Reading a minibinder interface on a DUF1492 domain-containing protein

The surface this binder covers is built from helices of a DUF1492 domain-containing protein. A strip of nonpolar side chains runs across it, bordered by both acidic and basic residues. The binder, a 76-residue miniprotein, lays its second and third helices against this patch. All structures and binding effects here are predictions from computer-built interfaces, and none has been measured.

Target sequence: MTTDKYLSQISRIDHAIANKLEEIKRLSDMATSISISPKEVDVQSSGNPDKMGSAVSKIVDLQNEVQKLVDELVDKRRIIISQIDSMDNTDVYIVLSSHYVNGKDWNLISVEMKYSYRNIMKLRKRALQEFERRYGQLYSEKSA

Starting binder sequence: SLRELLRELVREIARGRITRAELRAYLREIIREGREEGQDPFAVRLRNLALELYYMVNNGGSEEEIAEILIRVYRD

Backbone model:
């Protein structure tokens, strides 16, 4: 796995978090729908309060499980960001954080850092090399 | 809207009655709504901030510091 692929995990984690939050929203809507219109649950339980309460309780339990997955994704995201935060060179930190954490393209970063685009591309190369030097052992594949 | 969510959260913080669970729920909504607003620079910044604050809440971060950060962002 390349350094660019490793750091791009932040974006993939952000997408996964978003998908899980939409799932939590759908589950909340489902629980509300059951409470408002028990007959639309489409089960053999014909308005039995114990059965309706059990169905809502199971939906809430699933919501809690999905929330736990969100928490784990946020923790994983933080680990990678903390590695970026640890970079000693200020320009290396700024360019990696701007691109991989904040999603800025290289043209925008060039404008904001007041470097030419050519100099930003050189800085990008240096930043990826320095990150790999410090953390490459965590994600580089090696023959055992 | 994302700005309305932030305003409501700041109002609840100012009332001093927000629980940790409620703060987490608001932050999740901000993250979700910020995604739906796409690549708007405010939405991107606020979504990333909400993710960091959600981590802080989950890991025993100072609620006072979190509140100060949210109030500052709202005033901007």

On the binder's second helix, Arg28, Ile31 and Arg32 gather around the target's Leu21. Binder Arg24 and Arg32 form salt bridges with target Asp71 and Glu22, respectively, while binder Arg35 lies over target His15 and Ala18.

On the third helix, the binder's Tyr54 and Tyr55 cover the target's Val74, and binder Leu51 rests against target Ile17 and Arg77. Binder Asn48 and Glu52 supply polar contacts near the target's Arg77 and Arg78. Each mutant below makes one replacement in the working design, meaning the best binder so far, and is compared with it.

1. E36R is predicted to bind much worse. The binder's Glu36 sits close to the target's Glu22, so swapping a negative charge for a positive one could in principle turn repulsion into attraction. Yet the mutant has no reliable placement on the target. One possibility is that Arg36 crowds the binder's own Arg32, which already pairs with Glu22.

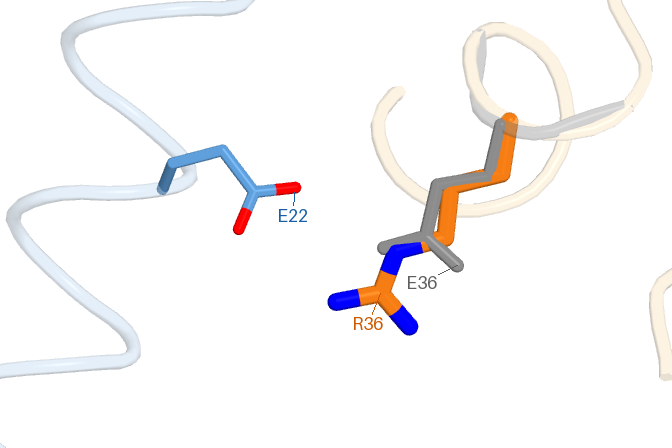
E36R, overlaid on the working design's pose near target Glu22, with the old side chain in gray, the new one in orange and target residues in blue. Only one of the repeated predictions is pictured each time, with dashes for its possible hydrogen bonds; only those that persist from model to model count as bonds in the text.

2. With N58Y, predicted affinity falls sharply. Asn58, on the binder's third helix, only grazes the target's Asp71, and with tyrosine there the complex takes no dependable shape. A large ring may be hard to fit beside an aspartate already engaged by binder Arg24 and Tyr54.

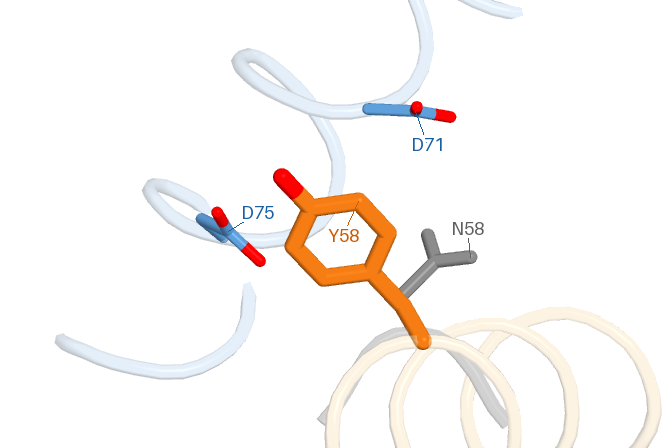
N58Y, overlaid on the working design's pose, with target Asp71 and Asp75.

3. Y55Q is expected to be a far weaker binder. The binder's Tyr55 lies across target Val74, Asp75 and Arg78, and a flat ring is well suited to covering both a valine and the long arm of an arginine. Glutamine is polar and flexible and offers less surface, which may be why no clear binding arrangement emerges.

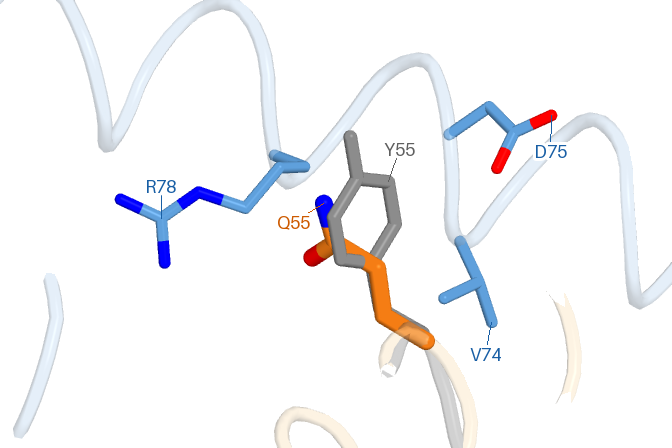
Y55Q, overlaid on the working design's pose, with target Val74, Asp75 and Arg78.

4. The predicted effect of Y55D is strongly negative. Aspartate could in theory attract the target's Arg78, but it would also bring negative charge near Asp75, and it is too short to cover Val74 as the ring does. The binder's position becomes uncertain, again suggesting that tyrosine supplies something a smaller polar residue cannot.

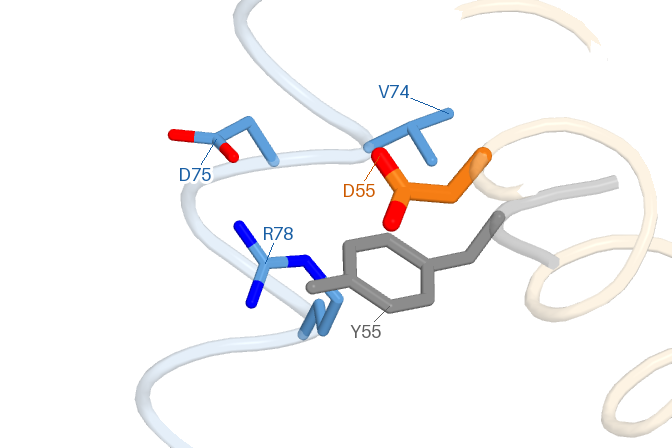
Y55D beside target Val74, Asp75 and Arg78.

5. Predicted affinity also drops steeply with Y55F. Phenylalanine keeps the ring and gives up only the hydroxyl, yet the model cannot place this mutant with confidence. Ring packing alone is therefore an incomplete explanation for binder Tyr55. Its hydroxyl may suit the charged surroundings of target Asp75 and Arg78, although the starting model shows no hydrogen bond from it to the target.

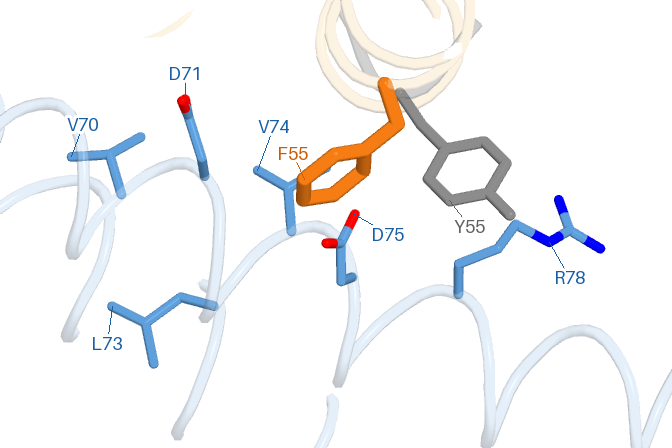
Y55F, overlaid on the working design's pose, with target residues including Val74, Asp75 and Arg78.

6. N59F is predicted to bind far worse. Near the end of the third helix, the binder's Asn59 makes only glancing contact with the target's Asp75. Phenylalanine leaves the docking unresolved, perhaps because it brings a bulky side chain with no hydrogen-bond donor up to a carboxylate.

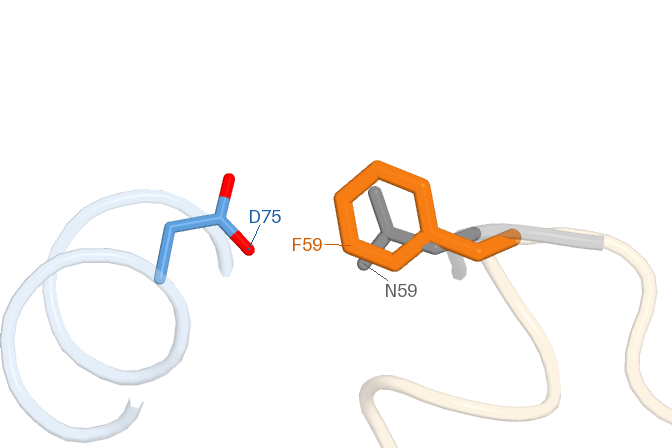
N59F, overlaid on the working design's pose, with target Asp75.

7. R28K has a large negative predicted effect. The binder's Arg28 packs against target Leu21 and Gln67 without forming a salt bridge to the target. Lysine preserves the charge, but the mutant finds no convincing fit. This suggests that arginine's reach and broad, flat tip matter here, beyond simply being positive.

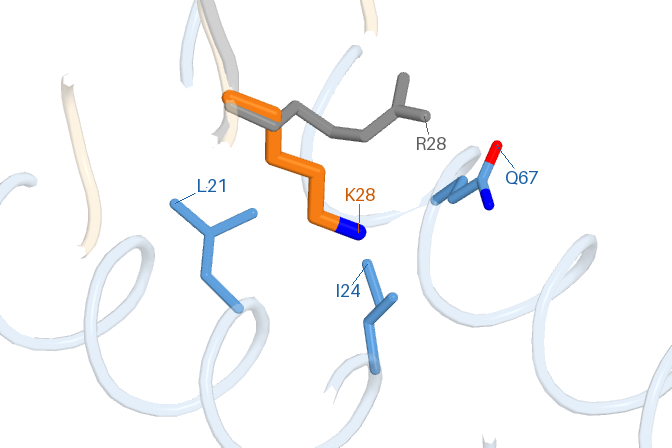
R28K, overlaid on the working design's pose, with target Leu21, Ile24 and Gln67.

8. For N48T, the prediction is much weaker binding. The amide of binder Asn48 hydrogen bonds to target Arg77 and Asn102 and to the backbone of Val101. With threonine, no trustworthy complex appears. Its short, branched side chain probably cannot donate and accept hydrogen bonds in the same directions.

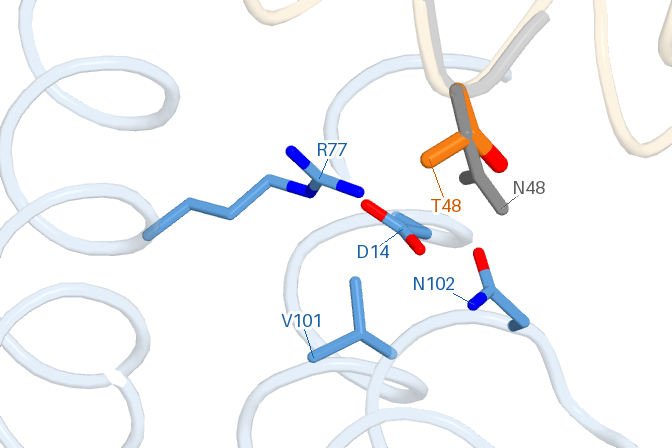
N48T, overlaid on the working design's pose, with target Asp14, Arg77, Val101 and Asn102.

9. Y55H is expected to bind much more weakly. Histidine is both aromatic and polar, but its smaller ring does not reproduce tyrosine's reach across target Val74, Asp75 and Arg78, and the binder's placement is again in doubt. Together with glutamine, aspartate and phenylalanine, it suggests that the site favors a full-sized ring and a polar tip in combination.

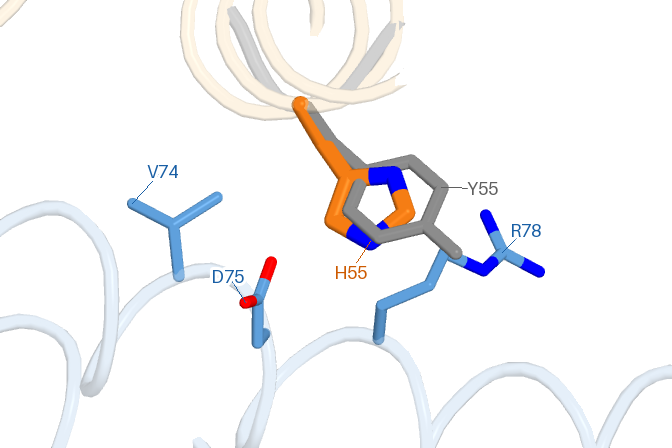
Y55H, overlaid on the working design's pose, with target Val74, Asp75 and Arg78.

10. Predicted affinity falls with N59I, though less severely than with phenylalanine. The light contact between binder Asn59 and target Asp75 gives way to a complex too uncertain to interpret. Isoleucine and phenylalanine differ in shape but are both nonpolar, so their shared problem may be having nothing to offer the aspartate.

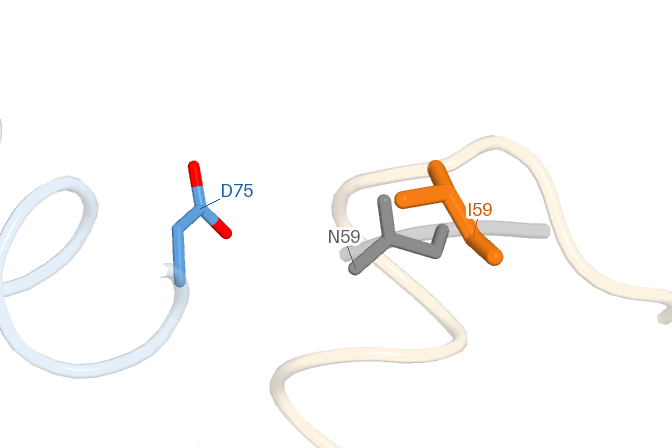
N59I beside target Asp75.

11. R35H is predicted to bind much better. On the binder's second helix, Arg35 packs against target His15 and Ala18 and hydrogen bonds to His15. Histidine keeps the packing and loses the hydrogen bond, so the contacts alone do not explain the gain. A compact ring may settle over the small alanine more easily than a long, flexible, charged chain. R35H is carried forward into the working design, where binder Asn58 now hydrogen bonds to target Asp71 and binder Val44 touches target Asn102.

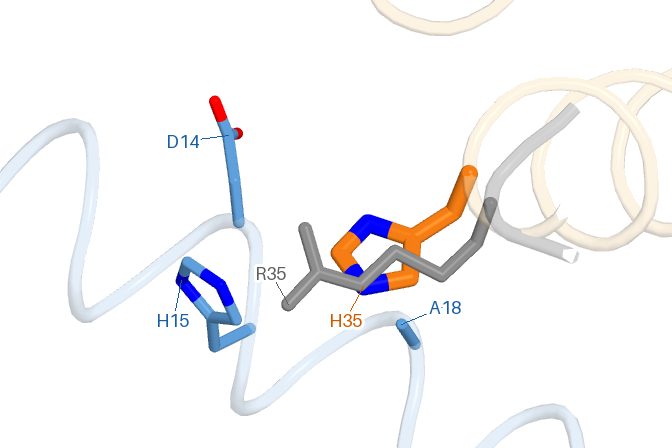
R35H with target Asp14, His15 and Ala18.

12. R28Y is expected to be a much weaker binder. Locally, the tyrosine looks comfortable: it keeps arginine's contact with target Leu21, adds packing on Ile24, and hydrogen bonds to Gln67 where arginine packed. Binder Tyr54 also picks up contact with target Val70. However, the salt bridge between binder Arg24 and target Asp71 disappears, and that loss may outweigh the new contacts.

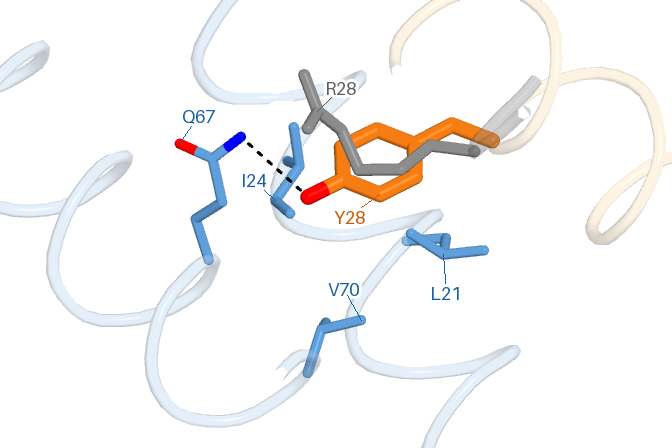
R28Y with target Leu21, Ile24, Gln67 and Val70.

13. With E52Y, the predicted effect is strongly negative. In the working design, binder Glu52 lies against the target's Arg78 and forms a salt bridge with it. Tyrosine can stack on an arginine but cannot balance its charge, and the mutant has no well-defined position on the target. The charge pairing is probably what is missed.

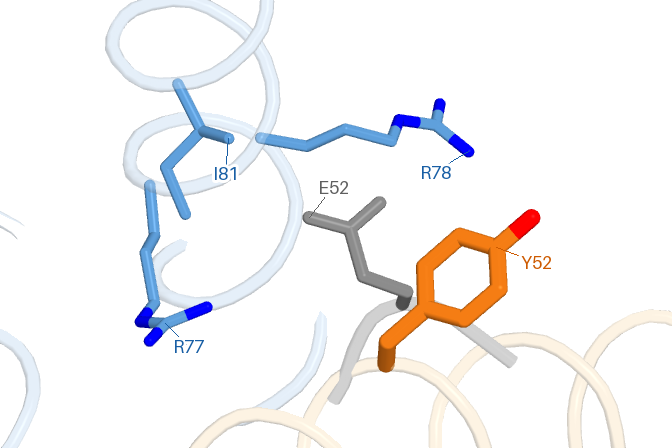
E52Y with target Arg77, Arg78 and Ile81.

14. N58Q lowers predicted affinity by a wide margin. Binder Asn58 hydrogen bonds to target Asp71. Glutamine, one carbon longer, packs on Asp71, bonds to its backbone and reaches on to hydrogen bond with Asp75. These richer contacts do not account for the decline. Since tyrosine also fared badly here, the position may simply favor a short side chain.

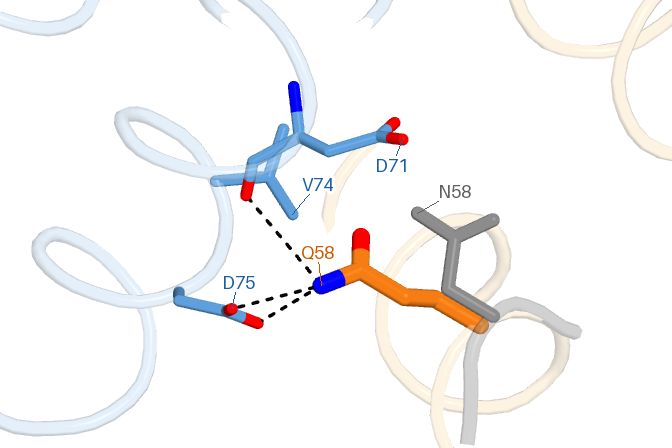
N58Q with target Asp71, Val74 and Asp75.

15. N48Y is predicted to bind worse. Tyrosine hydrogen bonds to the backbone of target Val101 and packs on Asn102, but it gives up the hydrogen bonds that binder Asn48 makes to Arg77 and Asn102. Binder Val44 also loses touch with Asn102. As with threonine, the likely cost is the loss of a small amide that links separate parts of the target.

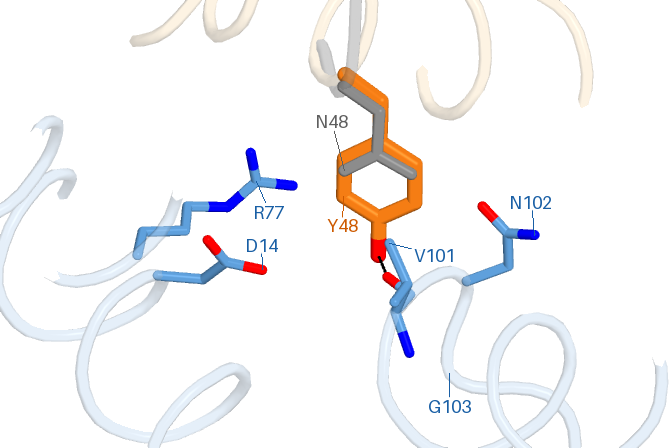
N48Y with target residues including Arg77, Val101 and Asn102.

16. Predicted affinity rises with N59H. Where binder Asn59 only brushes the target's Asp75, histidine forms a hydrogen bond to it. This fits the poor showing of phenylalanine and isoleucine, although those were tested before R35H: the position seems to reward a donor that can reach the aspartate. N59H joins R35H in the working design.

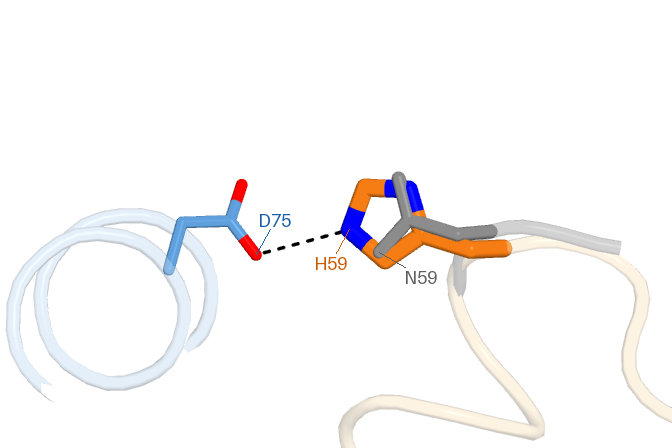
N59H beside target Asp75.

17. R28E is predicted to bind far worse. Glutamate still touches target Leu21 but loses Gln67. Binder Arg24 loses its salt bridge to target Asp71, and binder Tyr54 loses both its hydrogen bond and its packing there. New contacts, from binder His35 to target His15 and from binder Tyr54 to target Val70, evidently do not compensate. Since the Arg24 bridge also breaks with tyrosine at position 28, Arg28 may help hold the arrangement around Asp71 in place.

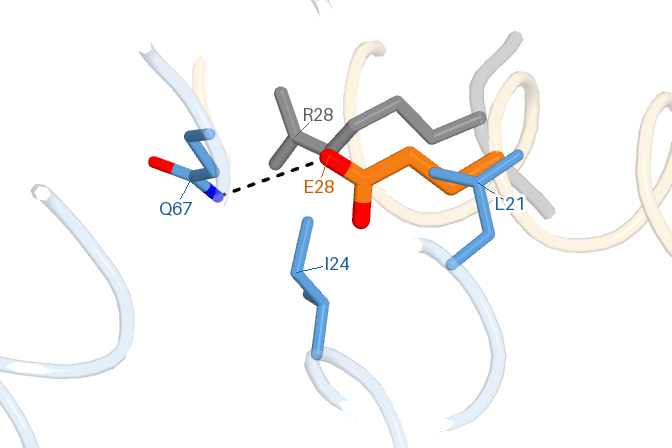
R28E with target Leu21, Ile24 and Gln67.

18. E52I is expected to be a far weaker binder. The salt bridge from binder Glu52 to target Arg78 is gone, and isoleucine makes no lasting contact with the target in its place. Elsewhere, binder Arg28 loses contact with target Gln67, and binder Tyr54 trades packing on Asp71 for packing on Val70. Both uncharged replacements at position 52 point to the value of an acid opposite Arg78.

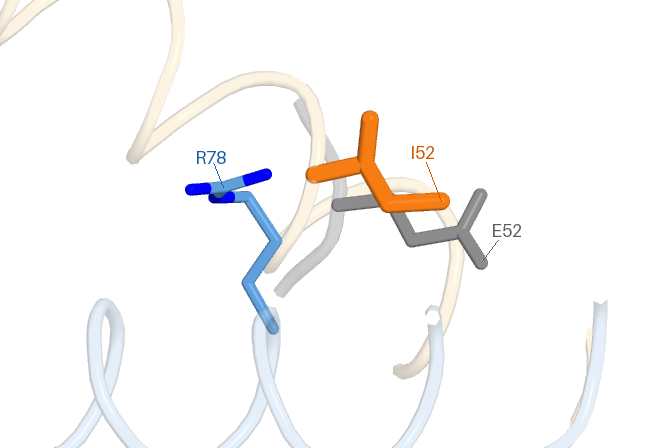
E52I beside target Arg78.

19. The predicted effect of L51K is heavily negative. Binder Leu51 packs against the target's Arg77, close to nonpolar Ile17 and Val74. With lysine, the model no longer arrives at a credible complex. A plausible cause is that the replacement puts a positive charge next to an arginine, in a spot that suits a nonpolar side chain.

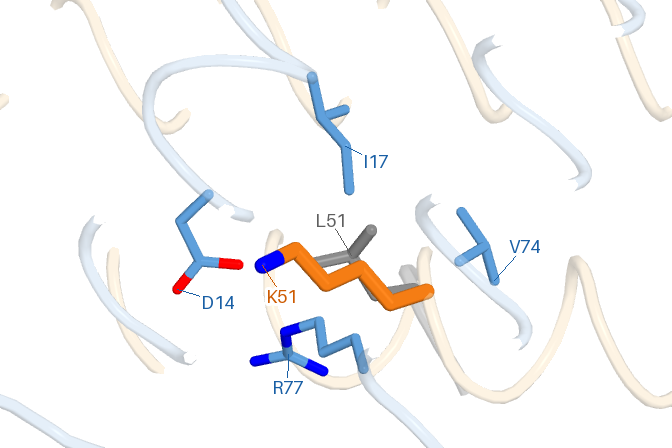
L51K, overlaid on the working design's pose, with target Asp14, Ile17, Val74 and Arg77.

The best design overall is R35H/N59H. It is predicted to bind much better than the starting binder, and its interface is modelled with confidence. In this complex, binder His35 rests on target Ala18 and binder His59 hydrogen bonds to target Asp75.

Final binder sequence: SLRELLRELVREIARGRITRAELRAYLREIIREGHEEGQDPFAVRLRNLALELYYMVNHGGSEEEIAEILIRVYRD

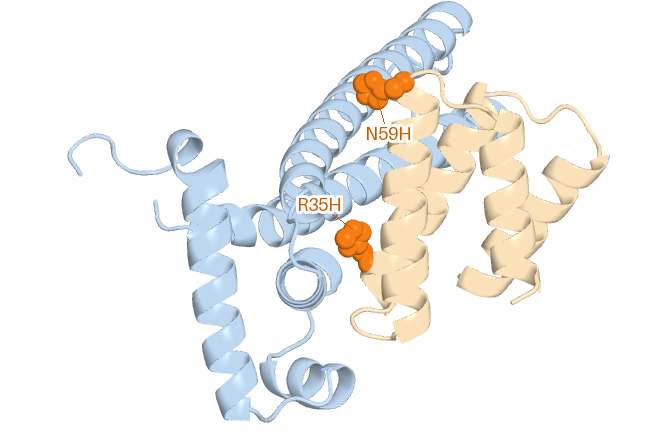
The whole final complex, with the target in pale blue, the binder in pale orange and the side chains changed by R35H/N59H as orange spheres.

For this target, the predictions favor close packing over the nonpolar strip, with well-matched polar partners around it. Target Leu21 is covered by binder Arg28, Ile31 and Arg32, and target Val74 by binder Tyr54 and Tyr55. Of these, only positions 28 and 55 were varied, and they favor arginine and tyrosine even over their close relatives. Over target Ala18, histidine is preferred to arginine at binder position 35.

The target's acidic edge favors donors of suitable length: binder Arg24, Tyr54 and a short Asn58 at Asp71, and binder His59 at Asp75. Its basic edge favors an acid at binder position 52 for Arg78, leucine at 51 against Arg77, and asparagine at 48 to link Arg77 with Val101 and Asn102.

The predictions argue against nonpolar side chains at binder positions 52 and 59, longer ones at 58, lysine at 51, and arginine in place of Glu36, despite the nearby target Glu22. They also caution against judging a replacement by the contacts it adds, especially when those come at the expense of the network around the target's Asp71.